User: How does this 86-residue minibinder sit on its target, a P2X purinoceptor 7-like protein from Aplocheiloidei?

Target: MPEAAAAETMEDRMAPVSEWCTCGHCSSLSPVENVCCRETPKVMNRCEQVGVYTCITDHPGFQLVALNPYVLQAVYGTYVQLFGEMPETMLNSRYRHLAYRNVVRWCWGYLGQHIRVVIPSCIVTRIRQEFPEDGLYRGFLPPLHF

Starting binder: SFRVQFFVRLAFFQLLLEKMRRDPNADREEVEQVERIIRLYERALAEGTAADPAVLEEERRLLEEFDRLLKENGSPYYPLWRNFSN

This is the structural model for those sequences.
């Protein structure tokens, strides 16, 4: 695994998405993040359990884990109870963080402190589509209160 | 659905374990019980057995034991558990 992350990714991960993506839903993000769910065993285990053979983002569990705002709200309520509010000030940024954490727990389980995994680009792309960046940021001022 | 409920409950216990592991005074038996509960939910979700009566009975047993343990210990985690479980 360390060898694959270090040696192969430079050239293969600079290639057009169609050359490394086999699930049909990836986007180019960065060489380290240009990973398909189809090449990620922990993610593929979830697909195989329900007979989904294309992309993890078509898995009905993915809809629940990453995209369901009521699940994300419930998890956020628990997080706040235990740790206080997250530093993210924008709602979609908070939902994306929660979704990434939920997917990691769903596929890899509890990893312990300081262990990180690369989340496949199809997952990141789909979560960004659901909870887009509030890309417009202020040259706009609110009306004065009177 | 039982799958939604199990995932939300799993998230609670995983976050609780994260908090407990940062606490140098956390009771070892309480931590171990949380780990057992997490393993139940992880297995049930992986196998698709969240609605299985045997799994639900084991869940009930583990959660009742956790409640009793926290209460008996006067655990600082008991109010957090009460708030979530209500």
């Amino acid at each position: 695994m360390p060898e694959a992350a270090a040696a192969e990714t430079m050239e293969d991960r600079m290639a057009p998405v169609s050359e490394w993506c086999t699930c049909g839903h990836c986007s180019s993000l960065s060489p380290v993040e240009n990973v398909c769910c189809r090449e990620t065993p922990k993610v593929m285990n979830r697909c195989e359990q329900v007979g989904v053979y294309t992309c993890i983002t078509d898995h009905p569990g993915f809809q629940l884990v990453a995209l369901n705002p009521y699940v994300l709200q419930a998890v956020y309520g628990t997080y706040v109870q235990l740790f206080g509010e997250m530093p993210e000030t924008m709602l979609n940024s908070r939902y994306r963080h929660l979704a990434y954490r939920n997917v990691v727990r769903w596929c890899w389980g509890y990893l312990g402190q300081h262990i990180r995994v690369v989340i496949p680009s199809c997952i990141v792309t789909r979560i960004r589509q659901e909870f887009p960046e509030d890309g417009l940021y202020r040259g706009f001022l609110p009306p004065l209160h009177f | 659905s039982f799958r939604v409920q199990f995932f939300v409950r799993l998230a609670f216990f995983q976050l609780l374990l994260e908090k407990m592991r940062r606490d140098p005074n956390a009771d070892r038996e309480e931590v171990e019980q949380v780990e057992r509960i997490i393993r139940l939910y992880e297995r049930a979700l992986a196998e698709g057995t969240a609605a299985d009566p045997a799994v639900l009975e084991e869940e009930r047993r583990l959660l009742e034991e956790f409640d009793r343990l926290l209460k008996e210990n006067g655990s600082p985690y008991y109010p957090l558990w009460r708030n979530f479980s209500n």

Model: Its first helix lays hydrophobic side chains along the target from Leu64 to Phe83, with polar contacts at target Arg101 and Arg105. Its fourth helix meets target Gln81 and Leu82. All structures and binding changes here are computed, with no measurement to confirm them.

User: What does tyrosine in place of binder Lys19 do?

Model: Lys19, in the first helix, touches target Leu82 and Phe83 and hydrogen-bonds to the Leu82 backbone. Computed binding goes down. The mutant has no reliable placement; losing that bond may be why.

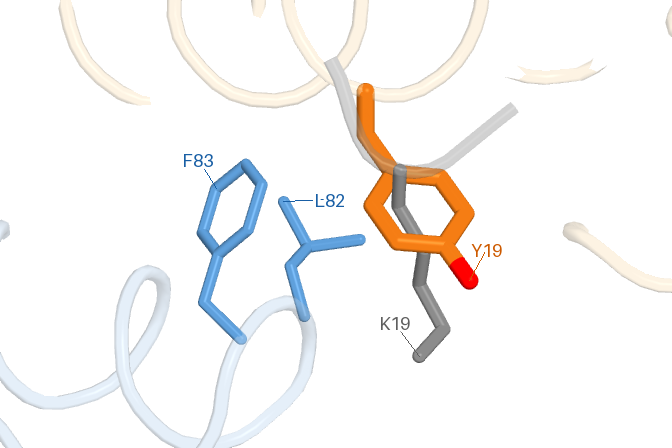
Tyrosine in place of Lys19 near target Leu82 and Phe83, with the old side chain gray, the new orange and the target's residues blue. Dashes in these pictures mark polar contacts in a single prediction; the text counts only contacts that most of the models share.

User: And alanine in place of Leu80?

Model: Leu80, in the fourth helix, contacts target Gln81 and Leu82, its backbone hydrogen-bonding to Gln81. The edit is predicted to be advantageous, making this mutant the current lead. Alanine only touches Gln81, so contacts don't explain the gain.

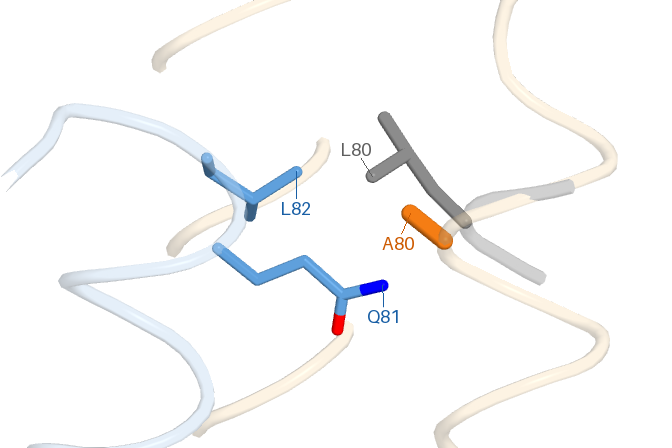
Alanine in place of Leu80, beside target Gln81 and Leu82.

User: Isoleucine in place of Gln14?

Model: Gln14 hydrogen-bonds to target Arg105. Replacing it is predicted to destabilize the complex. Isoleucine still touches Arg105, and binder Glu18 gains a salt bridge there, apparently without offsetting the lost bond.

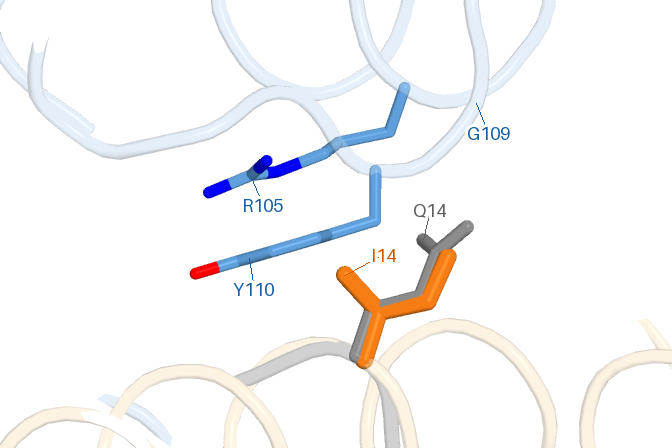
Isoleucine in place of Gln14, near target Arg105 and Tyr110.

User: What about isoleucine in place of Val4, leucine in place of Val8, valine in place of Glu18 and serine in place of Ala80?

Model: Val4, Val8 and Ala80 touch target Leu64, Ala74 and Gln81 respectively; Glu18 meets target Phe83 and Tyr110 and pairs with Arg101. Computed binding goes down sharply. No dependable pose emerges, and no single edit can be blamed.

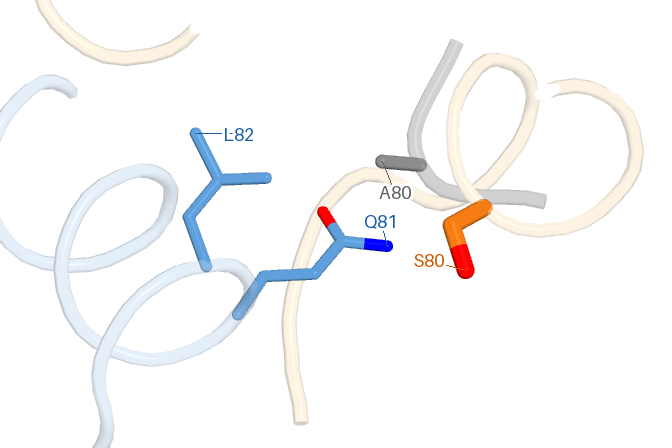
Serine in place of Ala80, overlaid on the earlier pose by target Gln81 and Leu82.

User: Isoleucine in place of Phe7, with arginine in place of Lys19?

Model: Phe7 touches target Val65, Val71 and Asn102, while Lys19 bonds to target Leu82. The pair is predicted to be damaging. Isoleucine reaches only target Leu64, and arginine only Phe83, so lost packing or the missing bond could be responsible.

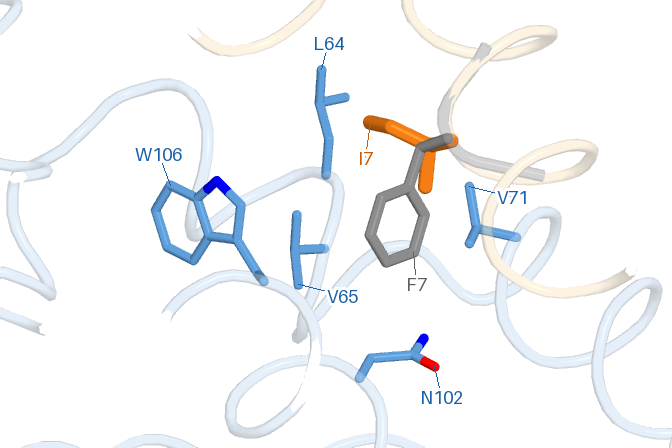
Isoleucine in place of Phe7, among target Leu64, Val65, Val71 and Asn102.

User: Leucine in place of Ala11, isoleucine in place of Gln14, phenylalanine in place of Ala80 and lysine in place of Arg82?

Model: The first three touch target Val75, Arg105 and Gln81 respectively; Arg82 has no steady partner. Computed binding goes up, and all four edits enter the current lead. Leucine adds target Asn102, phenylalanine adds Leu82, and binder Phe7 shifts toward target Gly61 and Trp106. Fuller packing may outweigh the cost isoleucine shows alone.

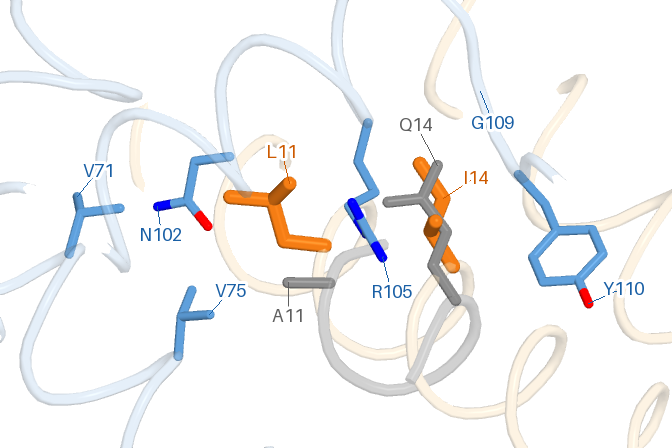
Leucine in place of Ala11 and isoleucine in place of Gln14, near target Val75, Asn102 and Arg105.

User: Alanine in place of Leu15, glutamine in place of Arg22, valine in place of Ala50 and phenylalanine in place of Asn83?

Model: Leu15 touches target Thr78 and Tyr79, Arg22 meets target Phe83 and Gln113, and Asn83 bonds to target Gln81; loop residue Ala50 lacks steady contact. This set is predicted to be severely damaging. Its placement is uncertain, though shrinking Leu15 plausibly leaves a cavity.

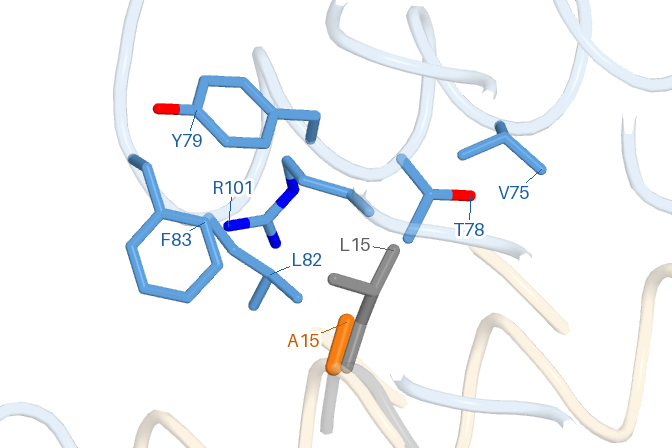
Alanine in place of Leu15, near target Thr78 and Tyr79.

User: Phenylalanine in place of Glu42, with proline in place of Phe80?

Model: Glu42, in the second helix, pairs with target Arg46; Phe80 rests against target Gln81 and Leu82. The edits are predicted to destabilize the complex greatly. No clear pose results; removing a salt bridge or putting proline in a helix could each contribute.

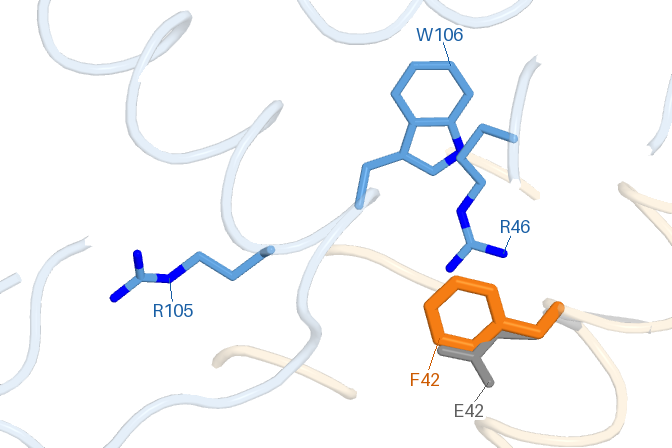
Phenylalanine in place of Glu42, overlaid on the earlier pose by target Arg46.

User: Glutamate in place of Val8?

Model: Val8 now touches target Val71. Computed binding goes down steeply. The mutant finds no convincing position, probably because a charge suits this hydrophobic patch poorly.

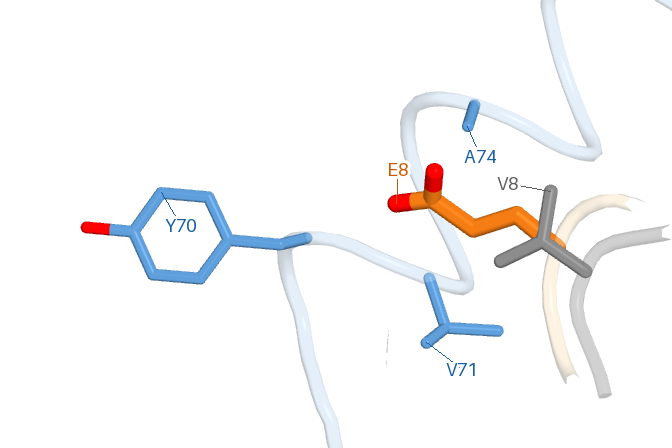
Glutamate in place of Val8, near target Val71 and Ala74.

User: Valine in place of Glu18, alone?

Model: Glu18 forms salt bridges with target Arg101 and Arg105 and touches Phe83 and Tyr110. The edit is predicted to be highly damaging. Valine keeps the aromatic contacts but loses the bridges, suggesting that the charge matters.

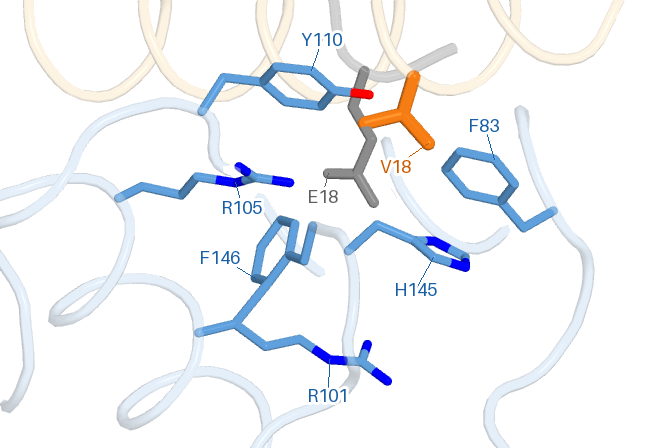
Valine in place of Glu18, among target Phe83, Arg101, Arg105 and Tyr110.

User: And aspartate in place of Glu18?

Model: Against glutamate, paired with those same arginines, computed binding again goes far down. The pose is unresolved, but aspartate keeps the charge on a shorter chain, so reach probably matters too.

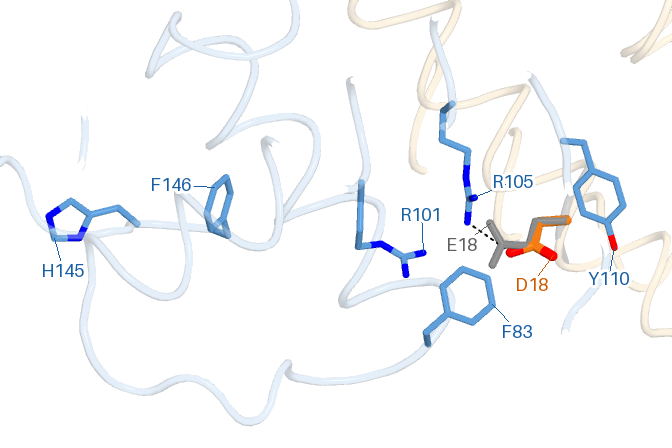
Aspartate in place of Glu18, near target Arg101 and Arg105.

User: Arginine in place of each of Val4, Leu11 and Lys19, plus tyrosine in place of Arg9?

Model: Val4 touches target Leu64, Leu11 target Val75 and Asn102, and Lys19 target Leu82 and Phe83; Arg9 has no regular partner. The combination is predicted to destabilize the complex severely. It cannot be placed reliably, perhaps because bulky charges land on hydrophobic surface.

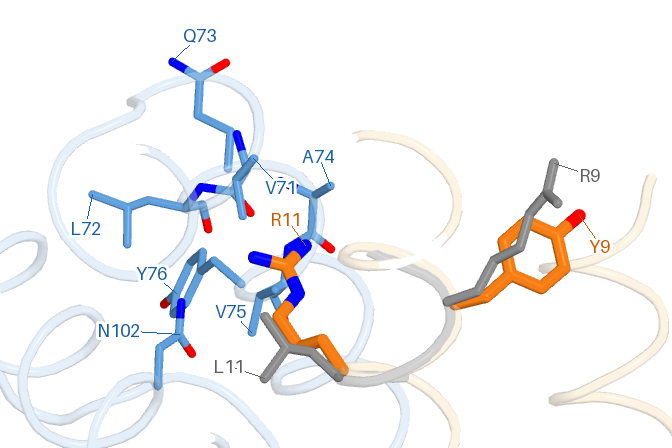
Arginine in place of Leu11 and tyrosine in place of Arg9, overlaid on the earlier pose near target Val75 and Asn102.

User: Asparagine in place of Arg3, glutamate in place of Lys19, isoleucine in place of Ala46 and tyrosine in place of Phe84?

Model: Arg3 grazes target Pro60 and Leu64, Lys19 bonds to target Leu82, Ala46 touches target Gln49, and Phe84 brushes target Thr78. Computed binding goes down heavily. No trustworthy pose remains; one possible cause is that glutamate cannot donate lysine's hydrogen bond.

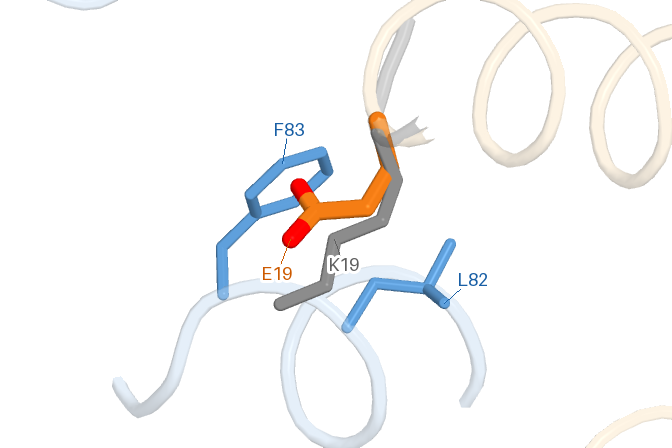
Glutamate in place of Lys19, overlaid on the earlier pose by target Leu82 and Phe83.

User: Tryptophan in place of Phe7?

Model: Phe7 sits among target Gly61, Leu64, Val65 and Trp106. Tryptophan is predicted to stabilize the complex and joins the current lead. It has the same neighbors, and its larger ring probably fills the space better.

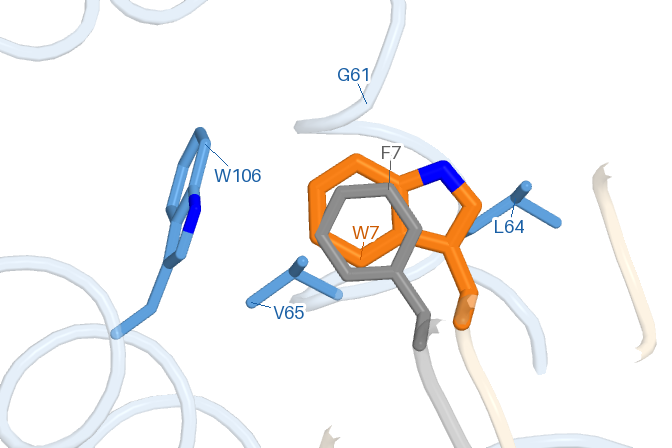
Tryptophan in place of Phe7, among target Gly61, Leu64, Val65 and Trp106.

User: Lysine in place of Ala46?

Model: Ala46, in the second helix, lightly brushes target Gln49 and Val50. The edit is predicted to be very damaging. Lysine grazes target Arg46 and Glu48; crowding or repulsion from the arginine is possible, but such faint contacts settle little.

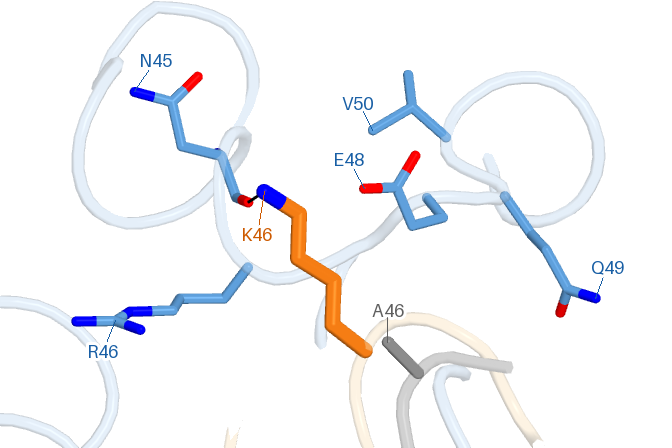
Lysine in place of Ala46, near target Arg46, Glu48 and Gln49.

User: Phenylalanine in place of Trp7, with serine in place of Asp27?

Model: Trp7 fills the site by target Val65 and Trp106; Asp27, in a loop, has no lasting target contact. Computed binding goes down markedly. Phenylalanine keeps the same neighbors but presumably surrenders tryptophan's gain; serine, still without a partner, may add an indirect cost.

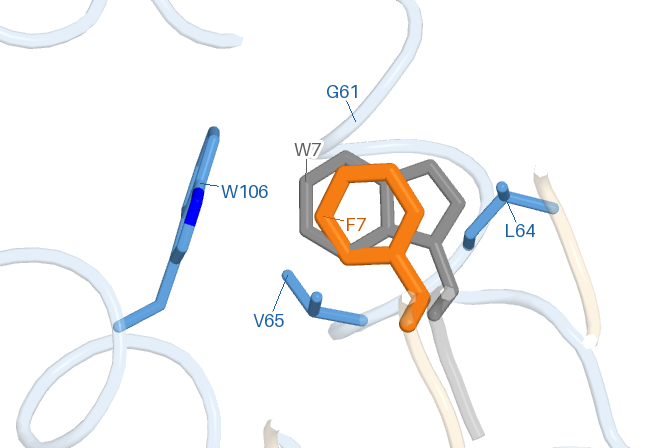
Phenylalanine in place of Trp7, near target Val65 and Trp106.

User: Glutamine in place of Leu16, with serine in place of Arg21?

Model: Leu16 skims target Leu82, and Arg21 lies against target Tyr110. Together the edits are predicted to destabilize the complex strongly. Both contacts persist and serine adds a hydrogen bond to Tyr110, though binder Arg22 loses touch with that ring. The contacts don't explain so large a drop.

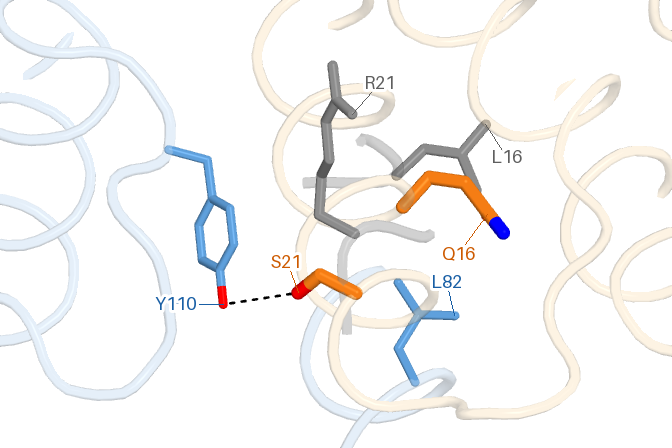
Serine in place of Arg21 and glutamine in place of Leu16, near target Tyr110 and Leu82.

User: Methionine in place of Arg22, with threonine in place of Phe80?

Model: Arg22 touches target Phe83, Tyr110 and Gln113, close to the like-charged Arg101 and Arg105; Phe80 meets target Gln81 and Leu82. This mutant is predicted to be advantageous and becomes the current lead. Methionine keeps the aromatic contacts and threonine keeps Leu82. Relieved repulsion is a plausible reason, though neither edit is tested alone.

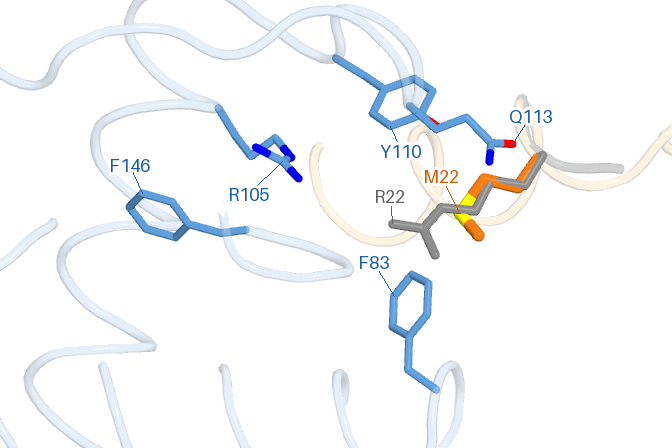
Methionine in place of Arg22, near target Phe83, Arg105 and Tyr110.

User: Which design is best overall?

Model: That mutant, with predicted binding far above the start. It carries Trp7, Leu11, Ile14, Met22, Thr80 and Lys82.

Final binder: SFRVQFWVRLLFFILLLEKMRMDPNADREEVEQVERIIRLYERALAEGTAADPAVLEEERRLLEEFDRLLKENGSPYYPTWKNFSN

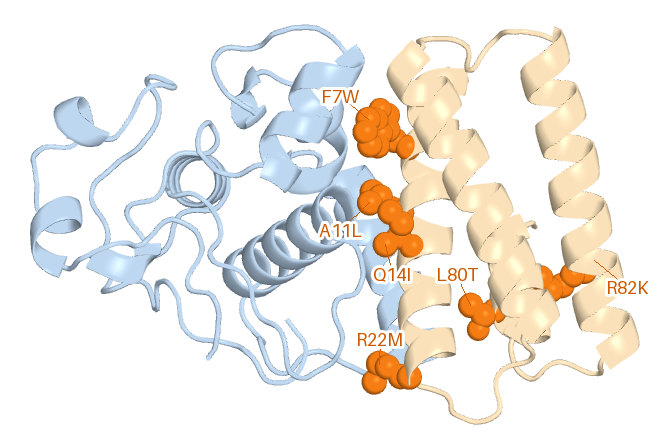
The final complex, with the target pale blue, the binder pale orange and side chains that differ from the start as orange spheres.

User: What does this target want from a binder?

Model: The predictions favor a first helix with a hydrophobic face: a large aromatic at binder position 7, ideally tryptophan, and nonpolar side chains at 4, 8, 11, 12 and 15. They favor glutamate at 18, long enough to reach target Arg101 and Arg105, and lysine at 19 for the target's Leu82 backbone. Isoleucine at 14, arginine at 21 and methionine at 22 have support only from combined edits.

Elsewhere on the binder, they favor a small residue at 46 and probably glutamate at 42, while alanine, phenylalanine and threonine at 80 each appear in an improved design. They argue against charging the hydrophobic face, shortening or neutralizing Glu18 and, more tentatively, placing positive charge near the target's arginines or proline in the fourth helix.